# Side-chain changes in a nanobody against a PUA domain-containing protein

The target was a PUA domain-containing protein from Candidatus Bathyarchaeota.

Target sequence: MIMKDLQKIRAVADYQFGKNTGTKMFPDTVRIVFSKNTGKIRHIFLEDQLLATMRPTTGLFVLTIAGAQRLTHEVIPLRLWVKLVDYAEPFVAKGRSAFAKHVIDADENIRPKDEVVILDSENNVLAVGKALLSGTEMKAFTRGIAVRVRRGVTEKS

Starting nanobody, numbered sequentially rather than by an antibody scheme: ELQLVESGGGLVQAGGSLTVSCAASGDTSNIMKMGWSRQAPGKERELVAEITVTGKIKYADTVKGRFTISRDNAKNTLYLQMNSLKPEDTAMYYCAALEFNPNDREIPHWGQGTQVTVSG

Backbone model:
């Protein structure tokens, strides 16, 4: 692993998920996998577990469930989180998108298209996905999808 | 398709007790919450009690302390135990379920109702 590549993924994580995220999320034991077609950083593994993928179009991360679990466990303060009413949690955990009417709280710094983590009341990861509303909007709106879920924690691969 | 069938309604004296039941059949895997609403003649339908898939319960103020909602998950059956009944509890009692369908819409389902009549 080349030190400049580790520094780059840490810098992107700091930008995307908040200062001091990169060193907590990506220890020096991570394995970086590169795209054969572009030579750019593609996948980041820790102990054979995929944590994140870097999208070529944005240069930003999308998280696996394992990556989100590490982020929520290791990083304080956590950013880009969404919390739901309890009766919506089982459905979102199965991969259903989160409706704005079911959001009870959210990080107000969320912007549309951000990668977000959906949490239960005990801060366990339920899902990962893309915000369609800002953090303020998803707390205020009573209609529409707040987060387009990409993966739920109980979803089968 | 999800179907709800109520039973247990009838005539009861004021101060008496009655249990109504609602059997759910079909695909119950997407139910977010179930509950009881009632409608007296000439009045709007009102929520009586509800229980969520995670077990949280709400009651209307007019029935708190007198009514108890419960669910038997093994039988997919919802119950409403009604104690200390009053003439003003006279109504058609409807079972309802809120489904979160695959198209990301909340869909209410209603039974046909069971009549509860409180005399005296």

Every structure and binding outcome described here was computed rather than measured.

## Design 1

With p.Glu106Trp in place, the nanobody was predicted to bind far worse than the starting design, the initial baseline. Glu106, in CDR3, had formed a salt bridge with target Lys101 and a hydrogen bond with target His102. The variant could not be placed reliably, perhaps because a bulky, uncharged indole suited this polar spot poorly.

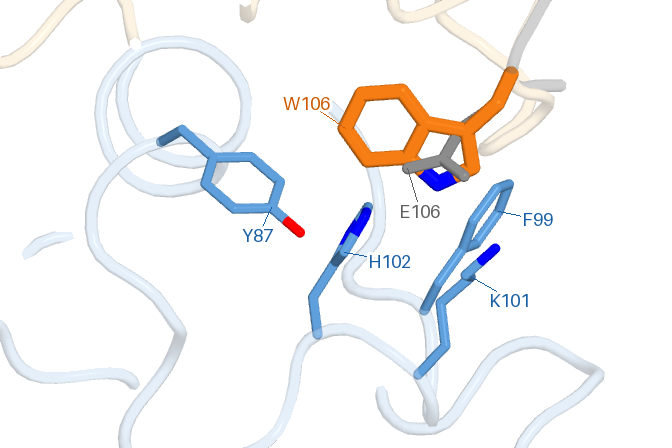
The p.Glu106Trp variant overlaid on the earlier pose, with the old side chain gray, the new one orange, and target Tyr87, Phe99, Lys101 and His102 blue. Dashes in these pictures mark polar contacts in a single prediction; the description keeps to bonds found in a majority of the models.

## Design 2

The nanobody with p.Thr52Lys/p.Thr54His was a much weaker predicted hit than the baseline. In CDR2, Thr52 had rested against target Tyr87, and Thr54 had hydrogen-bonded to target Asp86. No convincing binding geometry emerged. Larger side chains may have crowded this patch, but neither change was tested alone.

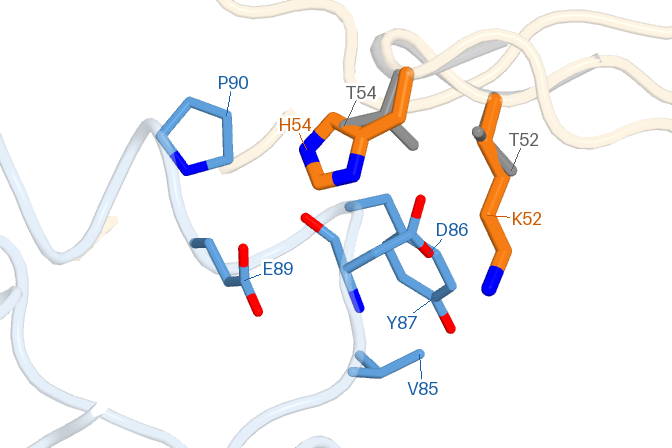
The p.Thr52Lys/p.Thr54His variant overlaid on the earlier pose, near target Asp86, Tyr87 and Pro90.

## Design 3

The pair p.Thr52Gly/p.Phe100Thr was predicted to be strongly affinity-lowering. Phe100, in CDR3, had lain against target Phe91, Arg96 and Phe99. Removing its ring along with the Thr52 side chain probably stripped packing from two loops at once, and the complex had no dependable pose.

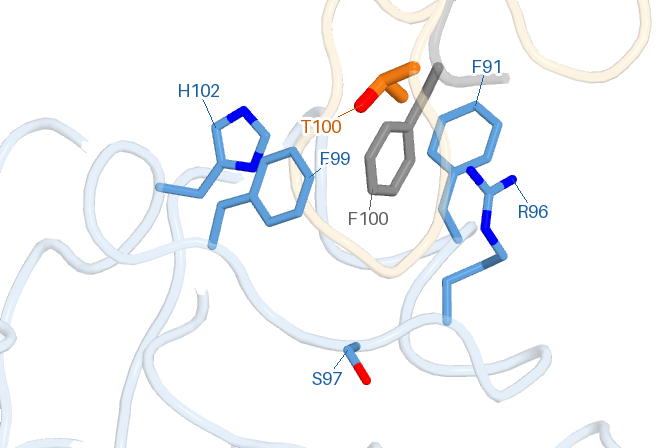
The p.Phe100Thr change overlaid on the earlier pose, among target Phe91, Arg96 and Phe99.

## Design 4

Modeling suggested that, upon p.Met32Trp, the nanobody lost much of its affinity. Met32, in CDR1, had nestled among target Tyr87, Ala88, Phe91 and His102. The variant's placement was uncertain, but a flexible methionine plausibly fitted between those rings in a way that a rigid indole could not.

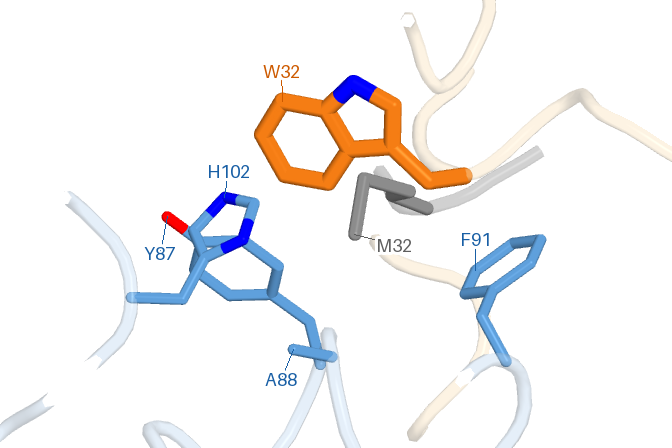
The p.Met32Trp change with target Tyr87, Ala88, Phe91 and His102.

## Design 5

With p.Lys33Phe/p.Arg105Tyr in place, the nanobody was expected to bind worse. Phe33, in CDR1, leaned on target Tyr87, which the lysine had only grazed, while Tyr105, in CDR3, gave up a faint contact with target Phe99. Binder Val53 reached target Pro90, but binder Met32 left target His102, and binder Asn101 lost its backbone hydrogen bond to target Arg96. Those losses may have outweighed the new packing.

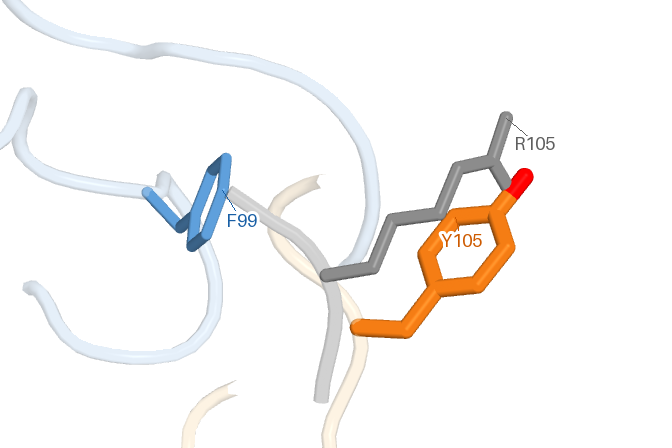
The p.Arg105Tyr change beside target Phe99.

## Design 6

The nanobody with p.Phe100Trp was a stronger predicted hit and became the baseline. Trp100 kept the contacts with target Phe91, Arg96 and Phe99, including the backbone hydrogen bond to Arg96, and also reached target Ala88, Val92 and His102. Binder Lys33 settled against target Tyr87 as well. The larger ring system appeared to fill this mostly hydrophobic patch more completely.

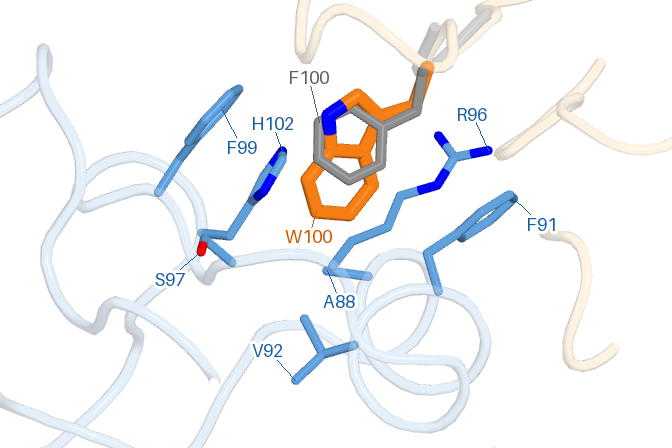
The p.Phe100Trp change among target Ala88, Phe91, Val92, Arg96, Phe99 and His102.

## Design 7

The change p.Ile31Tyr was computed to be strongly affinity-lowering. Both side chains at this CDR1 position merely brushed target Phe91. Elsewhere, binder Met32 lost touch with target Ala88, and binder Thr52 lost a hydrogen bond to target Asp86. The effect may have been indirect, since the local contacts did not explain it.

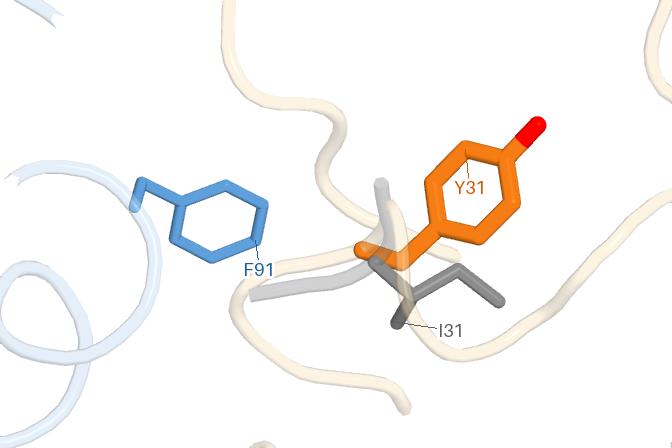
The p.Ile31Tyr change beside target Phe91.

## Design 8

Modeling suggested that, upon p.Glu106Asp, the nanobody gained affinity, and the change was carried forward with Trp100. The shorter acid kept the hydrogen bond to target His102 but, in this model, lost the packing and salt bridge with target Lys101. The negative charge was preserved, yet the contacts offered no clear reason for the gain.

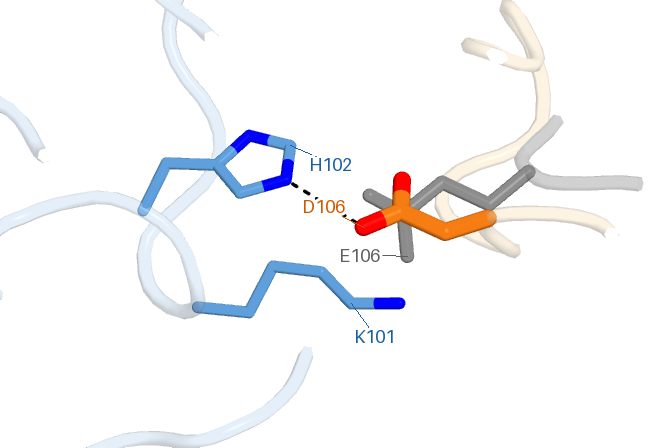
The p.Glu106Asp change with target Lys101 and His102.

## Design 9

With p.Trp100Tyr/p.Arg105Glu in place, the nanobody was predicted to bind worse. In the baseline, Trp100 now contacted target Phe91, Arg96 and Phe99; tyrosine kept these and added His102. Glu105 formed a salt bridge with target Arg143, which the arginine had scarcely reached, but binder Asp104 lost its hydrogen bond to the backbone of target Gly144. The new contacts apparently did not make up for losing that bond or the indole.

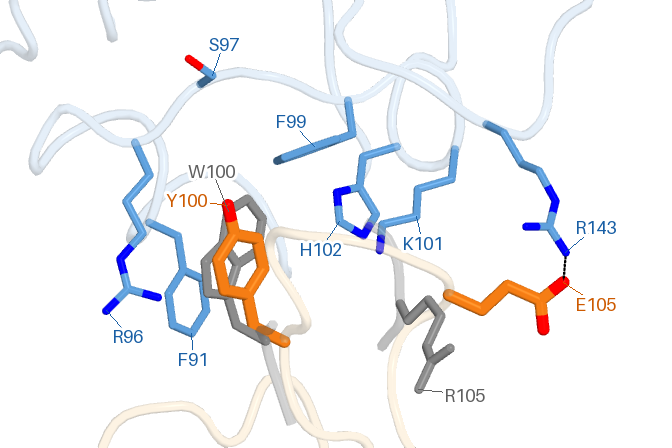
The p.Trp100Tyr/p.Arg105Glu changes with target Phe91, Arg96, Phe99, His102 and Arg143.

## Design 10

The nanobody with p.Ser29Tyr was a much weaker predicted hit than the baseline. This CDR1 position stayed at the fringe of target Phe91. Binder Trp100 picked up target Ala88, while binder Asp104 lost both its packing against target Phe99 and its bond to target Gly144. Added bulk at the rim may have shifted how CDR3 sat.

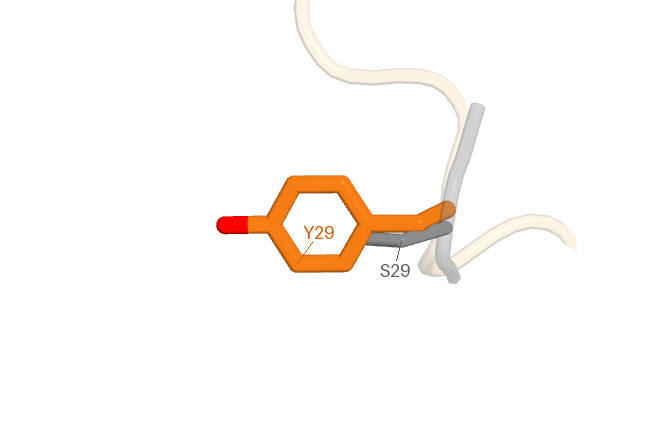
The p.Ser29Tyr change, with no target residue near enough to be drawn.

## Design 11

The change p.Asp104Gly was predicted to be affinity-lowering. This CDR3 aspartate had contacted target Phe99 and Arg143 and hydrogen-bonded to the backbone of target Gly144. Glycine retained only the main-chain hydrogen bond to target Lys101, suggesting that the side chain itself contributed. Glycine may also have loosened the loop.

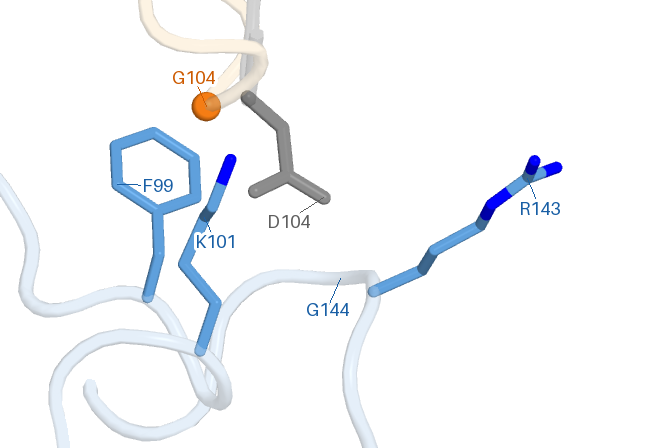
The p.Asp104Gly change with target Phe99, Lys101, Arg143 and Gly144.

## Design 12

Modeling suggested that, upon p.Lys33Ile/p.Asn101Asp, the nanobody gained affinity, and both changes joined the baseline. Binder Ile33 lay against target Tyr87 as the lysine had, and binder Asp101, in CDR3, remained only marginally in contact with target Phe99. The contacts thus left the gain unexplained. A more hydrophobic neighbor for the tyrosine or extra negative charge near the target's basic residues could have helped, but neither change was isolated.

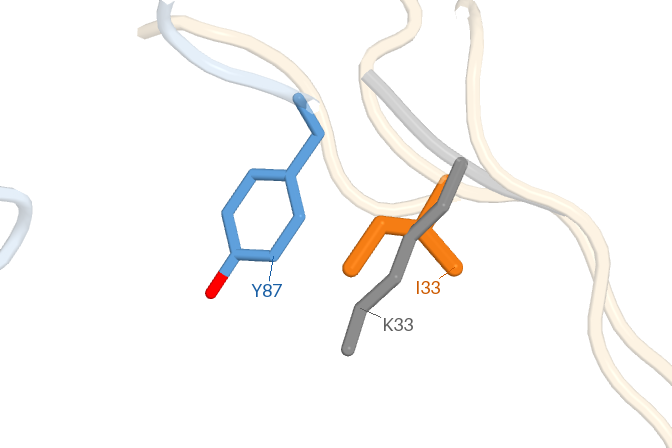
The p.Lys33Ile change beside target Tyr87.

## Design 13

With p.Met32Phe in place, the nanobody was expected to bind far worse. The ring kept target Tyr87 and Phe91 but missed His102. Binder Ile33 also left target Tyr87, and binder Thr52 lost its hold on target Asp86. A new salt bridge from binder Lys56 to that aspartate did not compensate, nor did backbone hydrogen bonds from binder Trp100 and Asp101 to target Arg96. As with tryptophan, a rigid ring seemed to fit poorly here.

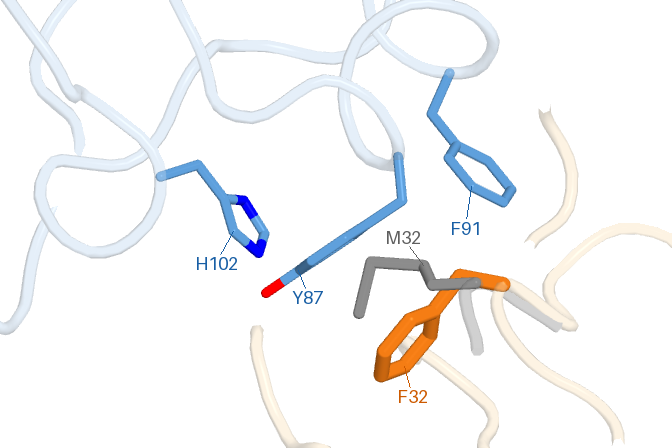
The p.Met32Phe change among target Tyr87, Phe91 and His102.

## Design 14

The nanobody with p.Asp104Ser was a weaker predicted hit. In this baseline, Asp104 formed a salt bridge with target Lys101, besides touching target Phe99 and bonding to the Gly144 backbone. Serine lost those interactions and offered only packing and a main-chain hydrogen bond to Lys101. A small hydroxyl apparently could not stand in for the carboxylate.

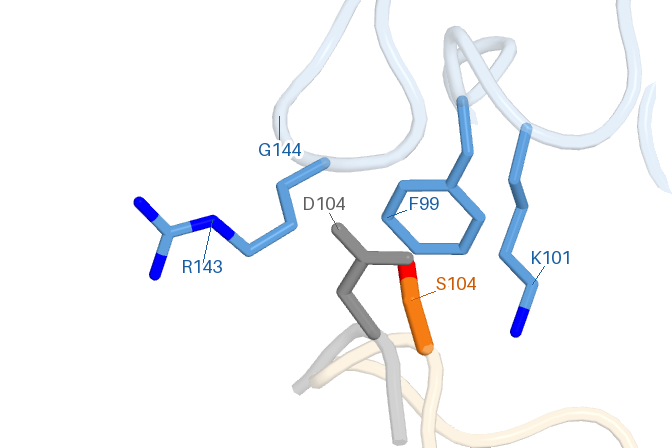
The p.Asp104Ser change with target Phe99, Lys101, Arg143 and Gly144.

## Design 15

The pair p.Trp100Ile/p.Asp101Met was computed to be strongly affinity-lowering. Ile100 still met target Phe91, Arg96 and Phe99, and Met101, like the aspartate, only skimmed Phe99. However, binder Thr52 lost its packing against target Asp86, and binder Asp104 its salt bridge with target Lys101. Giving up the broad aromatic face, the negative charge or both may have been responsible.

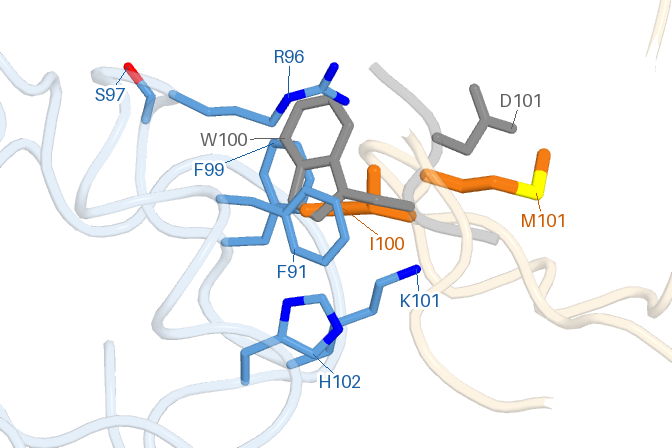
The p.Trp100Ile/p.Asp101Met changes with target Phe91, Arg96, Phe99 and Lys101.

## Design 16

Modeling suggested that, upon p.Trp100Tyr/p.Asp104Gly, the nanobody lost affinity. Tyr100 added contacts with target Ala88 and His102, a main-chain hydrogen bond to target Arg96 and a bond to the backbone of target Ser97. Gly104 made only a main-chain bond to target Lys101. At target Asp86, binder Lys56 gained a salt bridge while binder Thr52 let go. The tyrosine's extra contacts apparently did not offset these losses, though its own effect could not be separated.

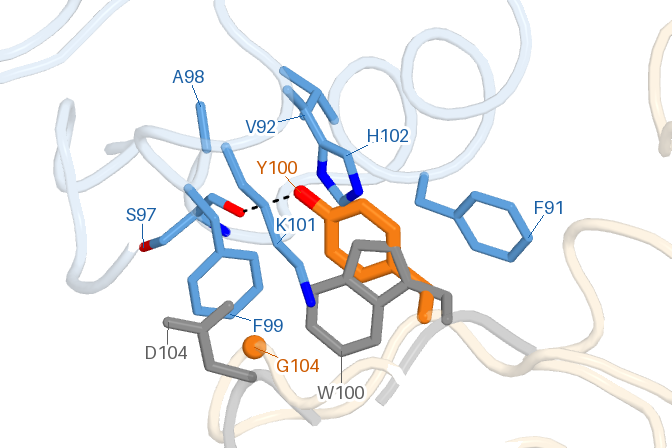
The p.Trp100Tyr/p.Asp104Gly changes with target Phe91, Ser97, Phe99, Lys101 and His102.

## Design 17

With p.Asp104Gly alone on the current baseline, the nanobody was again predicted to bind worse. The packing against target Phe99 and Lys101, the salt bridge and the bond to target Gly144 all disappeared. A main-chain bond to Lys101 and a new hydrogen bond from binder Asp106 to target His102 seemed insufficient to replace them.

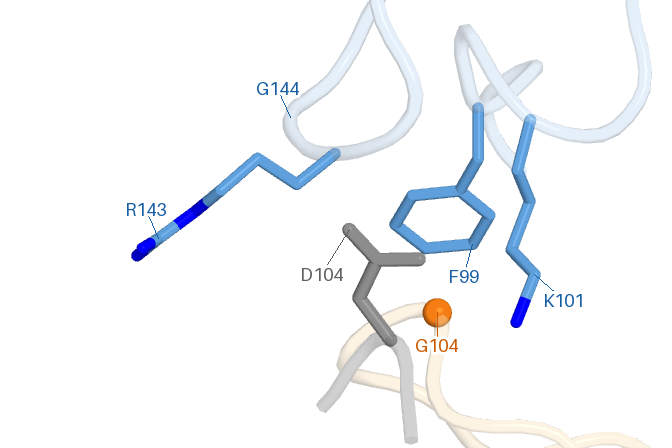
The p.Asp104Gly change near target Phe99, Lys101, Arg143 and Gly144.

## Design 18

The nanobody with p.Ile31Trp was a predicted hit comparable to the baseline, and the change was not kept. Tryptophan, like isoleucine, made only glancing contact with target Phe91. Its tolerance argued against bulk alone as the reason that tyrosine had fared so badly at this position.

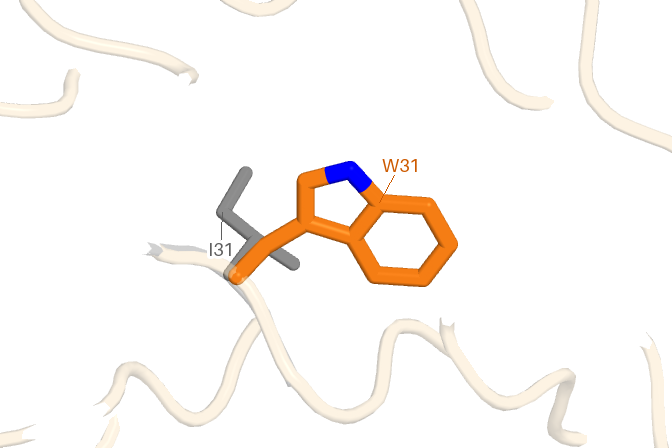
The p.Ile31Trp change, with no target residue close enough to appear.

## The final design and what the target favors

The best design overall was design 12, which carried p.Lys33Ile/p.Phe100Trp/p.Asn101Asp/p.Glu106Asp. It was predicted to bind far better than the starting nanobody, with a confidently modeled interface.

Final sequence: ELQLVESGGGLVQAGGSLTVSCAASGDTSNIMIMGWSRQAPGKERELVAEITVTGKIKYADTVKGRFTISRDNAKNTLYLQMNSLKPEDTAMYYCAALEWDPNDRDIPHWGQGTQVTVSG

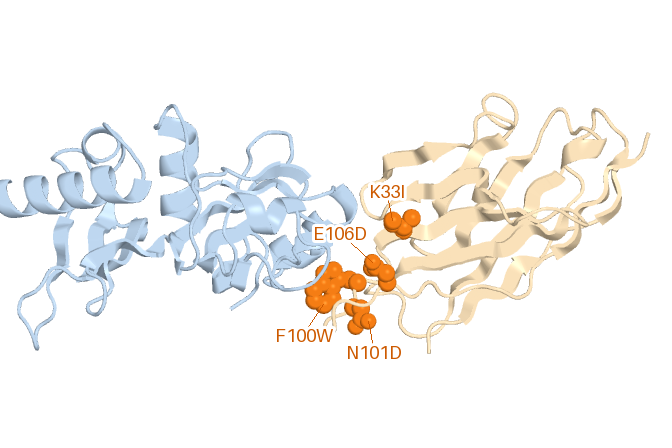
The whole final complex, with the target pale blue, the binder pale orange and the side chains that differ from the start as orange spheres.

The predictions favored two differently shaped hydrophobic anchors. Binder position 100 did best with tryptophan, spread across target Phe91, Arg96 and Phe99. Designs with tyrosine, isoleucine or threonine there fell behind, although each carried a second change. Binder position 32 favored flexible methionine among target Tyr87, Phe91 and His102, and both aromatic replacements were very costly.

Around target Lys101, the predictions favored short acids in CDR3. Binder Asp104 and Asp106 both formed salt bridges with it in the final model, and Asp104 also engaged target Phe99 and the Gly144 backbone. At the target helix bearing Asp86, Tyr87 and Pro90, they favored keeping binder Thr52 and Thr54 as small hydrogen-bonding partners for the aspartate, with Val53, Lys56 and Ile33 packed alongside. Binder Ile33 and Asp101 were supported only as a pair.

The models argued against trimming binder Asp104, enlarging both CDR2 threonines together, and placing tryptophan at binder position 106 or tyrosine at 29 or 31. New contacts tended not to improve predicted binding when established ones were lost elsewhere.